# A nanobody against ureidoglycolate lyase

A glutamate on one strand of ureidoglycolate lyase, from Gammaproteobacteria, brings a negative charge to a site lined with hydrophobic side chains and bordered by loops. The binder facing it is a 118-residue nanobody. All structures and outcomes here come from computer prediction, and none has been tested at the bench.

Target sequence, possibly one domain of the protein: MEGENGAVGLSIFHNLLPTLMPFKIEMLERHPLGSQSFVPLARQKILIVVALPLDQQHPHEQQISAFISNGQQSIIYHQGVWHHPLITLEANSDFLVIDRIGEGQNCDIYMLSQPVLVVEPCV

Starting nanobody: EVQLQESGGGLVQAGGSLRLSCAASGSSISGYIVGWYRQAPGKQREVVAVINPYGSTYYVDSVKGRFTISRDNAKNTVYLQMNSLKPEDTAVYYCNVIPYYGGGPEEWGKGTLVTVSS

Predicted complex (target, then binder):
């Protein structure tokens, strides 16, 4: 955790509804002041979207990757990694989020020049 | 399910200001990314401003310094303060909401017209 007065935050989120595919990605985020972890609480599947950097300020829009986790692993976004917020796929998904709380700009938003459509690869 | 209603549009002279509101009902928007988009006649809808649940914002370059997006989770409402309006800001303005961690579809409002006269 970096920046003045930063601390570790713990939050539990509950999504009642499933996420339907295909899913449109319109933006990416990064957290320059700390890492962010997501811990599935009941083996729920999640969609993970990350992008390689183009430069120090921008993601590479042509190098976006999407993955589906089986919910048996925790996910850590390292400080400054471009990603979409974690997407729960199944109804009644519960996740523990571990991230920085505190002052300072800890979320940069990048709007994609064109939306990217994530389709369900094996279904 | 979230339903959205925009208000605050109208006719304004160049250089003037308007404040748009997007009132949400059905569910709290505290866990949503909320955006303002606009569509001018004959053009594609474009993003104007976005605010995420943490309060971080994005603005398209053409409105930076003139427009401010804000949210009031207690009133379940999002605002767009538009200052120093120009004729090229004339458009129908729409709000939308996208679940931040998934778990539902995006929802759009019906739009409110903003006309800026020269």
């Amino acid at each position: 955790m970096e920046g003045e007065n930063g601390a570790v935050g713990l939050s539990i989120f509950h999504n009642l509804l499933p996420t339907l595919m295909p899913f449109k990605i319109e933006m990416l985020e990064r957290h320059p002041l700390g890492s962010q972890s997501f811990v599935p609480l009941a083996r729920q599947k999640i969609l993970i979207v990350v992008a390689l950097p183009l430069d120090q300020q921008h993601p590479h829009e042509q190098q976006i990757s999407a993955f589906i986790s089986n919910g048996q692993q925790s996910i850590i976004y390292h400080q400054g990694v471009w990603h979409h917020p974690l997407i729960t796929l199944e109804a009644n998904s519960d996740f523990l989020v571990i991230d920085r709380i505190g002052e300072g700009q800890n979320c940069d938003i990048y709007m994609l020049s064109q939306p990217v459509l994530v389709v369900e690869p094996c279904v | 399910e979230v339903q959205l209603q925009e208000s605050g549009g109208g006719l304004v002279q160049a250089g003037g200001s308007l404040r748009l509101s997007c009132a949400a009902s059905g569910s709290s928007i505290s866990g949503y990314i909320v955006g303002w988009y606009r569509q001018a006649p004959g053009k594609q809808r474009e993003v104007v401003a976005v605010i995420n649940p943490y309060g971080s914002t994005y603005y398209v370059d053409s409105v930076k310094g003139r427009f401010t997006i804000s949210r009031d989770n207690a009133k379940n409402t999002v605002y767009l303060q538009m200052n120093s309006l120009k004729p090229e800001d004339t458009a129908v303005y729409y709000c939308n909401v996208i679940p931040y961690y998934g778990g539902g579809p995006e929802e759009w409002g019906k739009g409110t017209l903003v006309t800026v006269s020269s």

Residues are numbered sequentially along each chain, not by an antibody scheme. Each step alters the binder and is compared with the baseline, the best design up to that point.

## The CDR3 loop and the flank of CDR2

Problem: In step 1, what does Y100M in CDR3 do?

Solution: The variant is expected to be a much weaker binder and is dropped. Binder Y100 hydrogen-bonds to the target's glutamate, E29, and lies against both it and target P85. With methionine, no reliable binding pose emerges, plausibly because it has neither a flat ring nor a hydroxyl.

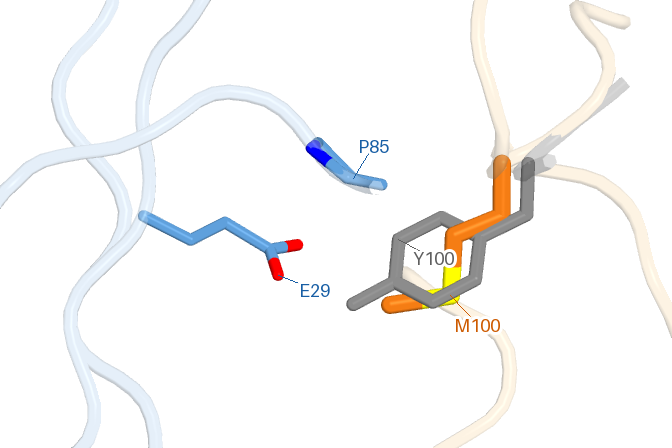
Y100M near E29 and P85, with the variant laid onto the earlier pose, the old side chain gray, the new one orange and target residues blue. Throughout, dashed lines are the polar contacts of just the one model drawn; the description keeps to bonds found in a majority of the models.

Problem: How do the CDR3 changes G103N and E106N fare together in step 2?

Solution: Predicted affinity is about the same, so the baseline stays. N103 touches target L17 and bonds to its backbone, replacing the glycine's backbone bond to target T19. N106 hydrogen-bonds to target E26, removing a like-charge pairing but giving up a salt bridge to target K24. Binder Y101 also slips off target F38 and P85. Gains and losses seem to cancel.

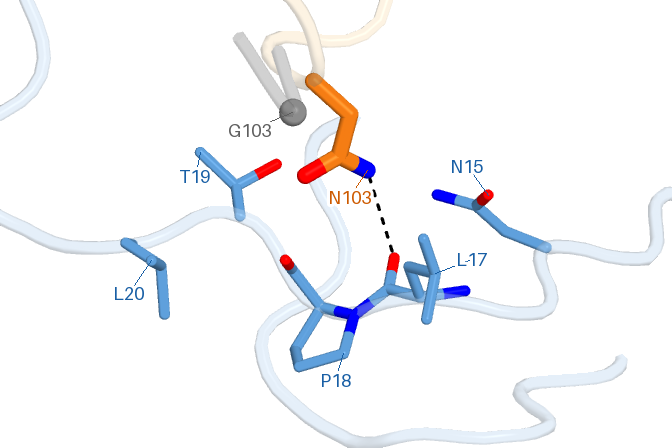
G103N beside target N15, L17, P18 and T19, with the old binder laid onto the new pose.

Problem: Step 3 removes a hydroxyl from CDR2 with Y58F. What follows?

Solution: The predicted effect is neutral, and tyrosine stays. Either ring rests on target I109 and M111, which suggests that the hydroxyl adds little on this hydrophobic patch.

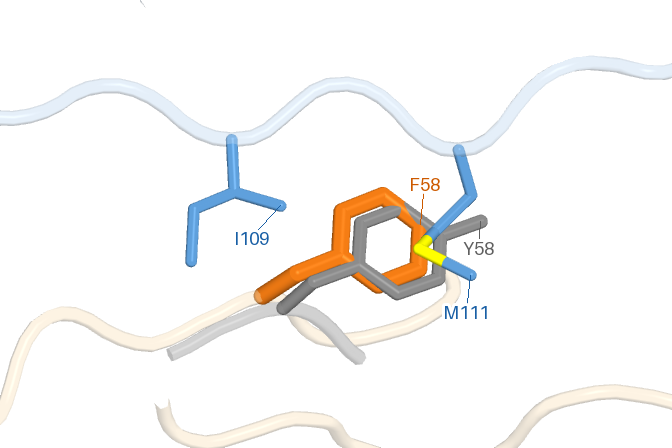
Y58F against target I109 and M111.

Problem: What comes of Y101R, in CDR3, in step 4?

Solution: The variant is predicted to bind more tightly and becomes the baseline. Arginine keeps the tyrosine's contacts with target F13, F38 and L86, but loses P85 and the backbone bonds to N15 and T88. Binder G102 gains backbone bonds to target T19 and L86, while binder N52 lets go of E29. Arginine's long, flexible chain may cover the hydrophobic residues while letting the loop settle differently.

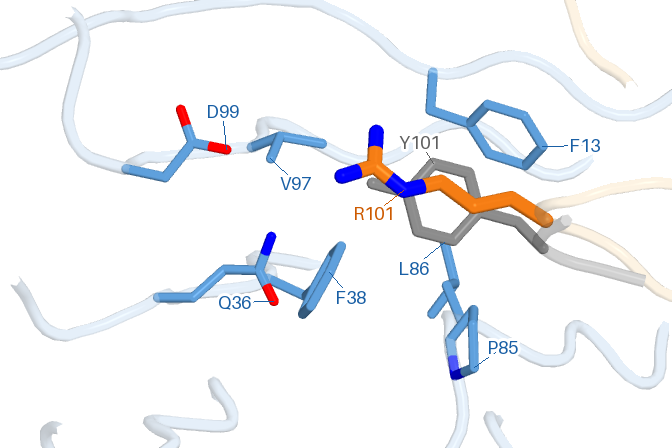
Y101R among target F13, F38, P85 and L86.

## CDR2 and the strand bearing target I109 and M111

Problem: Step 5 pairs V50Y with N52V in CDR2. How does the complex respond?

Solution: The pair is predicted to destabilize it severely and is discarded. Position 50 still touches target M111 and position 52 still touches I109, but binder Y58 loses I109. The larger residue at 50 may crowd its neighbors, though the contacts hardly explain so large a drop, and neither change can be blamed alone.

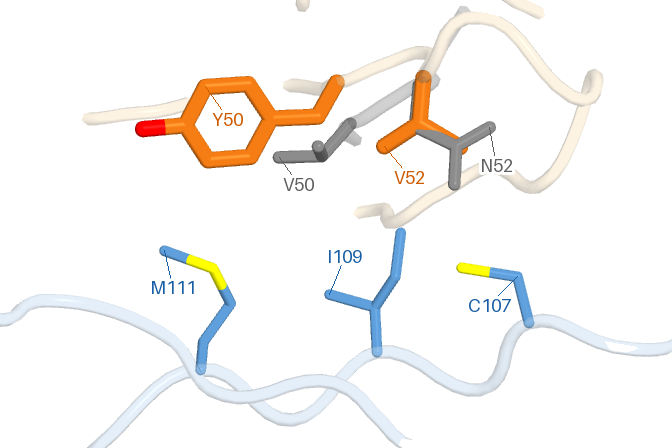
V50Y and N52V facing target C107, I109 and M111.

Problem: What happens when step 6 combines Y58F with G104M in CDR3?

Solution: Predicted affinity holds roughly level, and the baseline is kept. F58 again covers target I109 and M111. Binder G104 only grazes target F23, and methionine finds no lasting partner. Nearby contacts reshuffle: binder P99 gains F23, while R101 loses target F38.

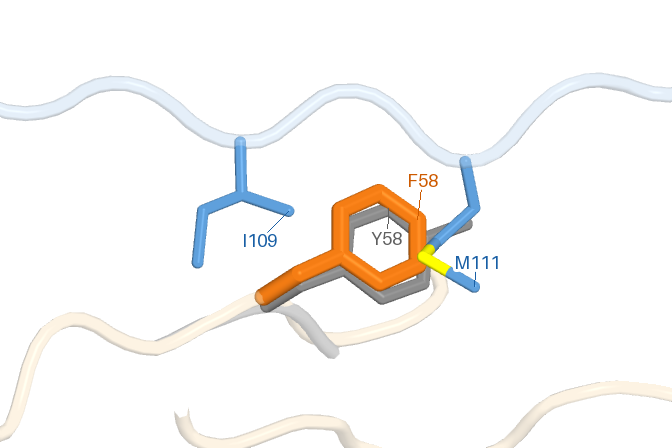
Y58F over target I109 and M111.

Problem: And with Y58N and G104R in step 7?

Solution: Predicted affinity decreases sharply, and both changes are dropped. The variant has no dependable pose. Small, polar asparagine is probably a poor cover for target I109 and M111, but the arginine replacing a glycine could also contribute.

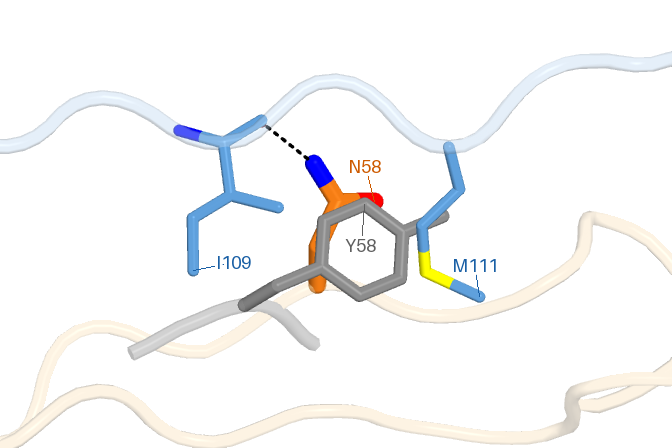
Y58N near target I109 and M111.

## CDR2 and the target loop from G104 to C107

Problem: Step 8 introduces S56F in CDR2 and I98K in CDR3. What is the result?

Solution: The predicted effect is positive, and both enter the baseline. Binder S56 bonds to the backbone of target C107 and touches C107 and I109, whereas phenylalanine spreads along Q105, N106 and C107. Position 98 only brushes target E26, before and after, and binder I33 loses target M27. The ring's wider coverage or the lysine's charge near E26 could help, but this step cannot separate them.

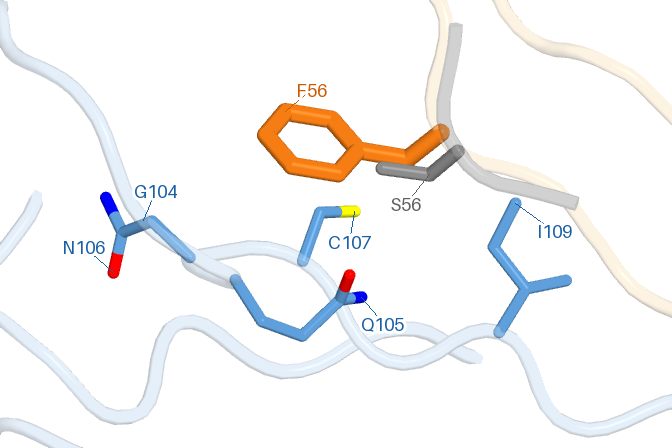
S56F beside target Q105, N106, C107 and I109.

Problem: What does adding a hydroxyl with F56Y do in step 9?

Solution: Predicted affinity increases, so Y56 is carried forward. The ring keeps its contacts with target Q105, N106 and C107, and the residue now hydrogen-bonds to the backbone of target G104. That bond apparently outweighs the one lost between the backbone of binder G103 and target N15.

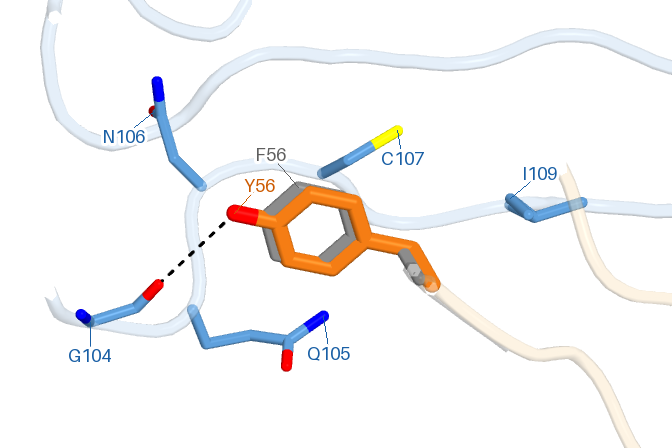
F56Y along the target loop from G104 to C107.

## Side chains across CDR2 and CDR3

Problem: In step 10, how do Y58M and Y100M fare together?

Solution: The variant is predicted to bind far more weakly and is set aside. No trustworthy pose remains once the rings facing target I109 and M111, and E29 and P85, are gone. Y100M alone does similar harm in step 1, so little can be concluded about M58.

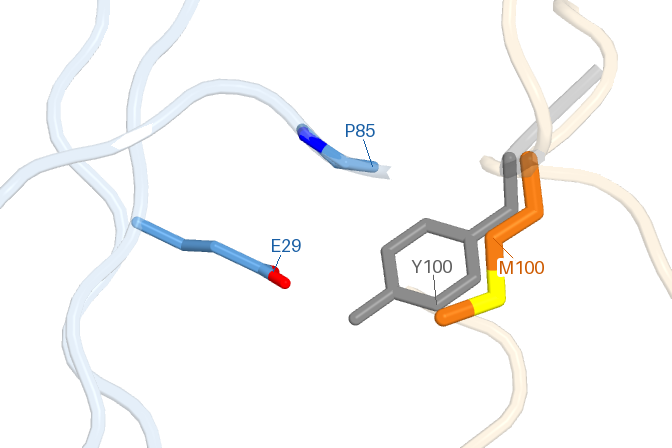
Y100M near target E29 and P85, with the variant laid onto the earlier pose.

Problem: What is the effect of R101F in step 11?

Solution: The predicted effect is negative, and arginine stays. Phenylalanine keeps target F13, F38 and L86, adds P85 and F95, and restores the backbone bonds to N15 and T88 seen with tyrosine. However, binder G102 loses its bonds to target T19 and L86, and G103 its bond to L17. Both aromatics thus go with a similar loop arrangement, which seems less favorable despite the extra packing.

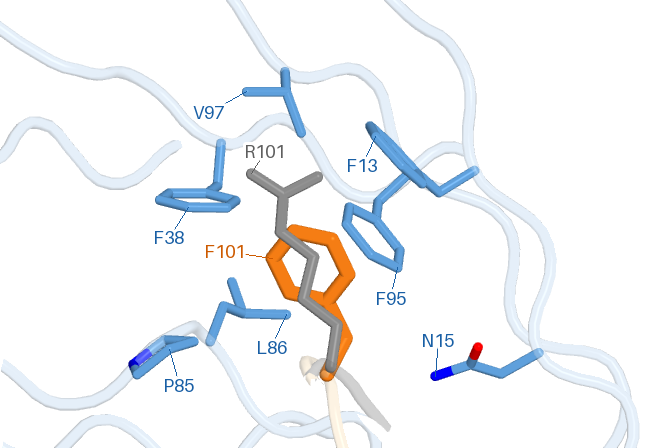
R101F among target F13, F38, P85, L86 and F95.

Problem: Step 12 tries Y58L with R101I. How do these aliphatic residues do?

Solution: This is expected to be a far weaker binder, and the baseline stands. The modelled pose is too uncertain to give contacts. Leucine may not match the ring's coverage of target I109 and M111, and short, branched isoleucine may not span F13, F38 and L86. Either or both could be responsible.

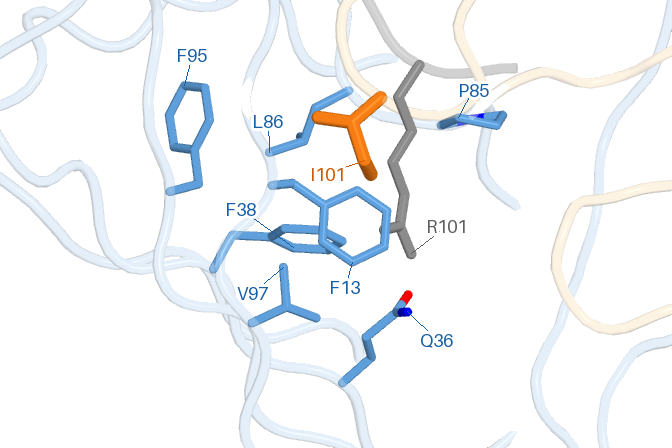
R101I near target F13, F38 and L86.

Problem: What does G103E do in step 13?

Solution: It is predicted to destabilize the complex and is not kept. Glutamate lies against target L17, P18 and T19, but the glycine's backbone bond to L17 disappears, and binder Y56, R101 and G102 also lose contacts. Asparagine is tolerated here in step 2, in a different background, so glutamate's charge or length may matter more than simply having a side chain.

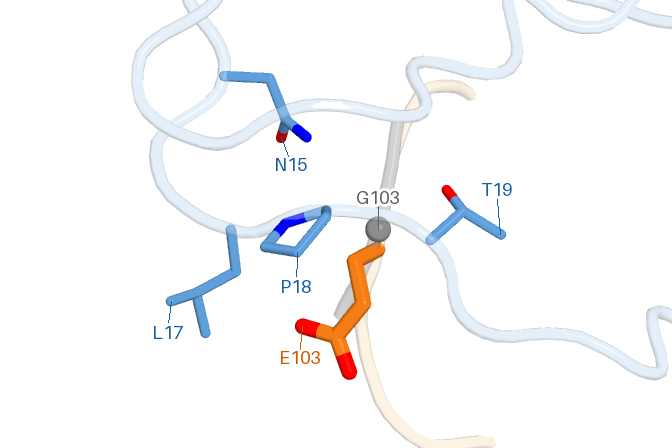
G103E beside target L17, P18 and T19.

Problem: How does Y56I compare in step 14?

Solution: Predicted affinity decreases, so tyrosine remains. Isoleucine touches target C107 and I109, much as serine does, and misses Q105, N106 and the bond to G104. It appears too short to follow the target loop.

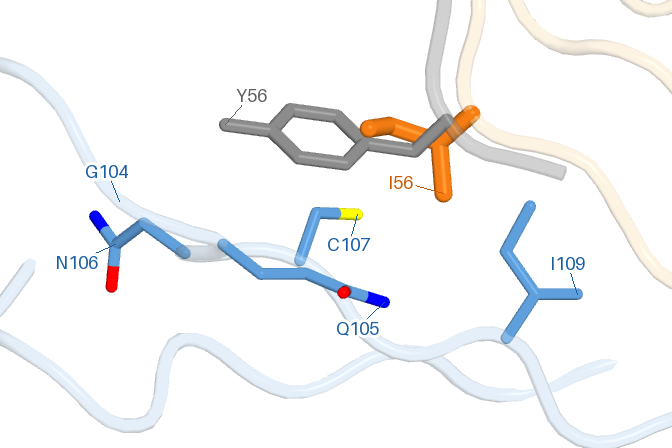
Y56I near target G104, Q105, N106, C107 and I109.

Problem: What follows from Y56N and Y100R in step 15?

Solution: The predicted effect is strongly negative, and neither is adopted. No convincing pose is found. Asparagine lacks the ring that lies along target Q105 to C107, and arginine, though opposite in charge to target E29, may not reproduce tyrosine's fit against P85. Their separate effects are unknown.

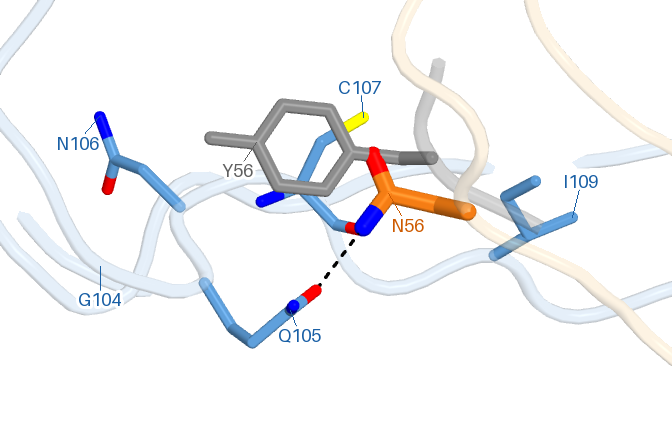
Y56N near the target loop from G104 to C107.

## The CDR3 backbone near target T19 and L86

Problem: In step 16, what does G102T bring?

Solution: The variant is predicted to bind more weakly and is dropped. The glycine's backbone bonds to target T19 and L86 give way to glancing contacts with N15, L17 and T19. Binder K98 gains contact with target E26, and E106 a salt bridge to K24, apparently without making up the loss.

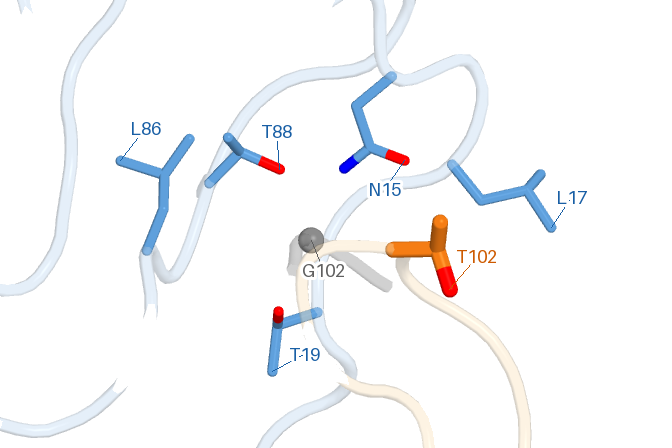
G102T near target N15, L17, T19 and L86.

Problem: And G102D, in step 17?

Solution: This is expected to be a weaker binder, so glycine stays. Aspartate touches target N15 and L16 and bonds to the backbone of L16 and L17, but the bonds to T19 and L86 are lost, as with threonine. Glycine's small size and flexibility probably let the main chain approach closely enough to make them.

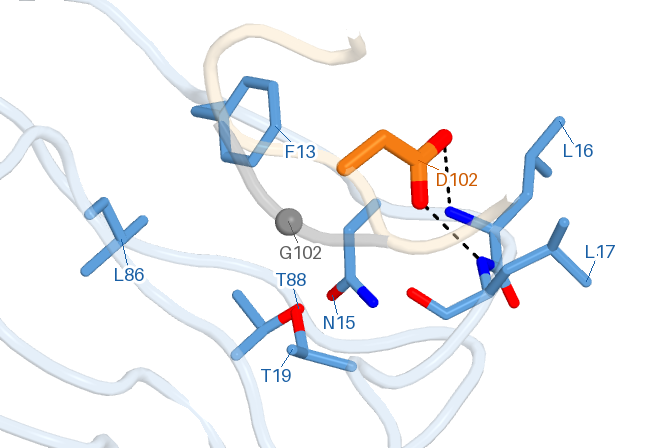
G102D near target N15, L16, L17, T19 and L86.

## The whole interface

The best design is the one from step 9, carrying S56Y, I98K and Y101R. It is predicted to bind much more tightly than the starting nanobody, in a confidently modelled pose.

Final nanobody: EVQLQESGGGLVQAGGSLRLSCAASGSSISGYIVGWYRQAPGKQREVVAVINPYGYTYYVDSVKGRFTISRDNAKNTVYLQMNSLKPEDTAVYYCNVKPYRGGGPEEWGKGTLVTVSS

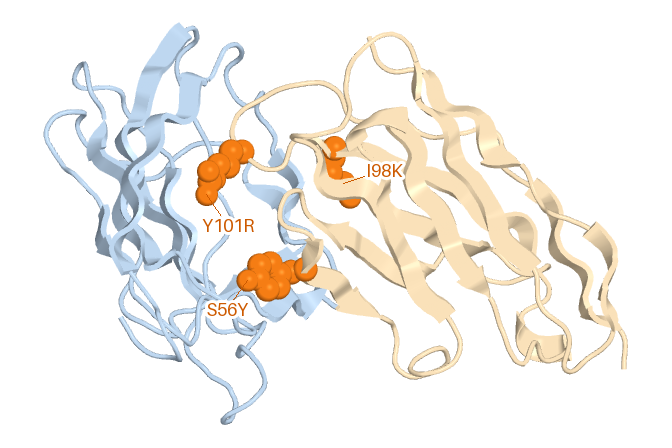
The final complex, with the target pale blue, the binder pale orange and side chains that differ from the start as orange spheres.

In CDR2, the predictions favor tyrosine at binder position 56, with its ring along target Q105 to C107 and a hydrogen bond to the backbone of G104. At 58, either tyrosine or phenylalanine suits target I109 and M111. Binder V47, V50 and N52 complete that patch.

In CDR3, they favor tyrosine at 100 against target E29 and P85, and arginine at 101 across F13, F38 and L86. Glycines at 102 and 103 bond through their backbones to target T19, L86 and L17. K98 forms a salt bridge with target E26 in the final model, though that contact is faint in step 8 and its own benefit is untested.

The predictions argue against replacing Y100, putting an aromatic at 101, adding a side chain at 102, placing glutamate at 103, shortening residue 56, or pairing V50Y with N52V. Every variant without a ring at 58 also fares badly, though always alongside a second change.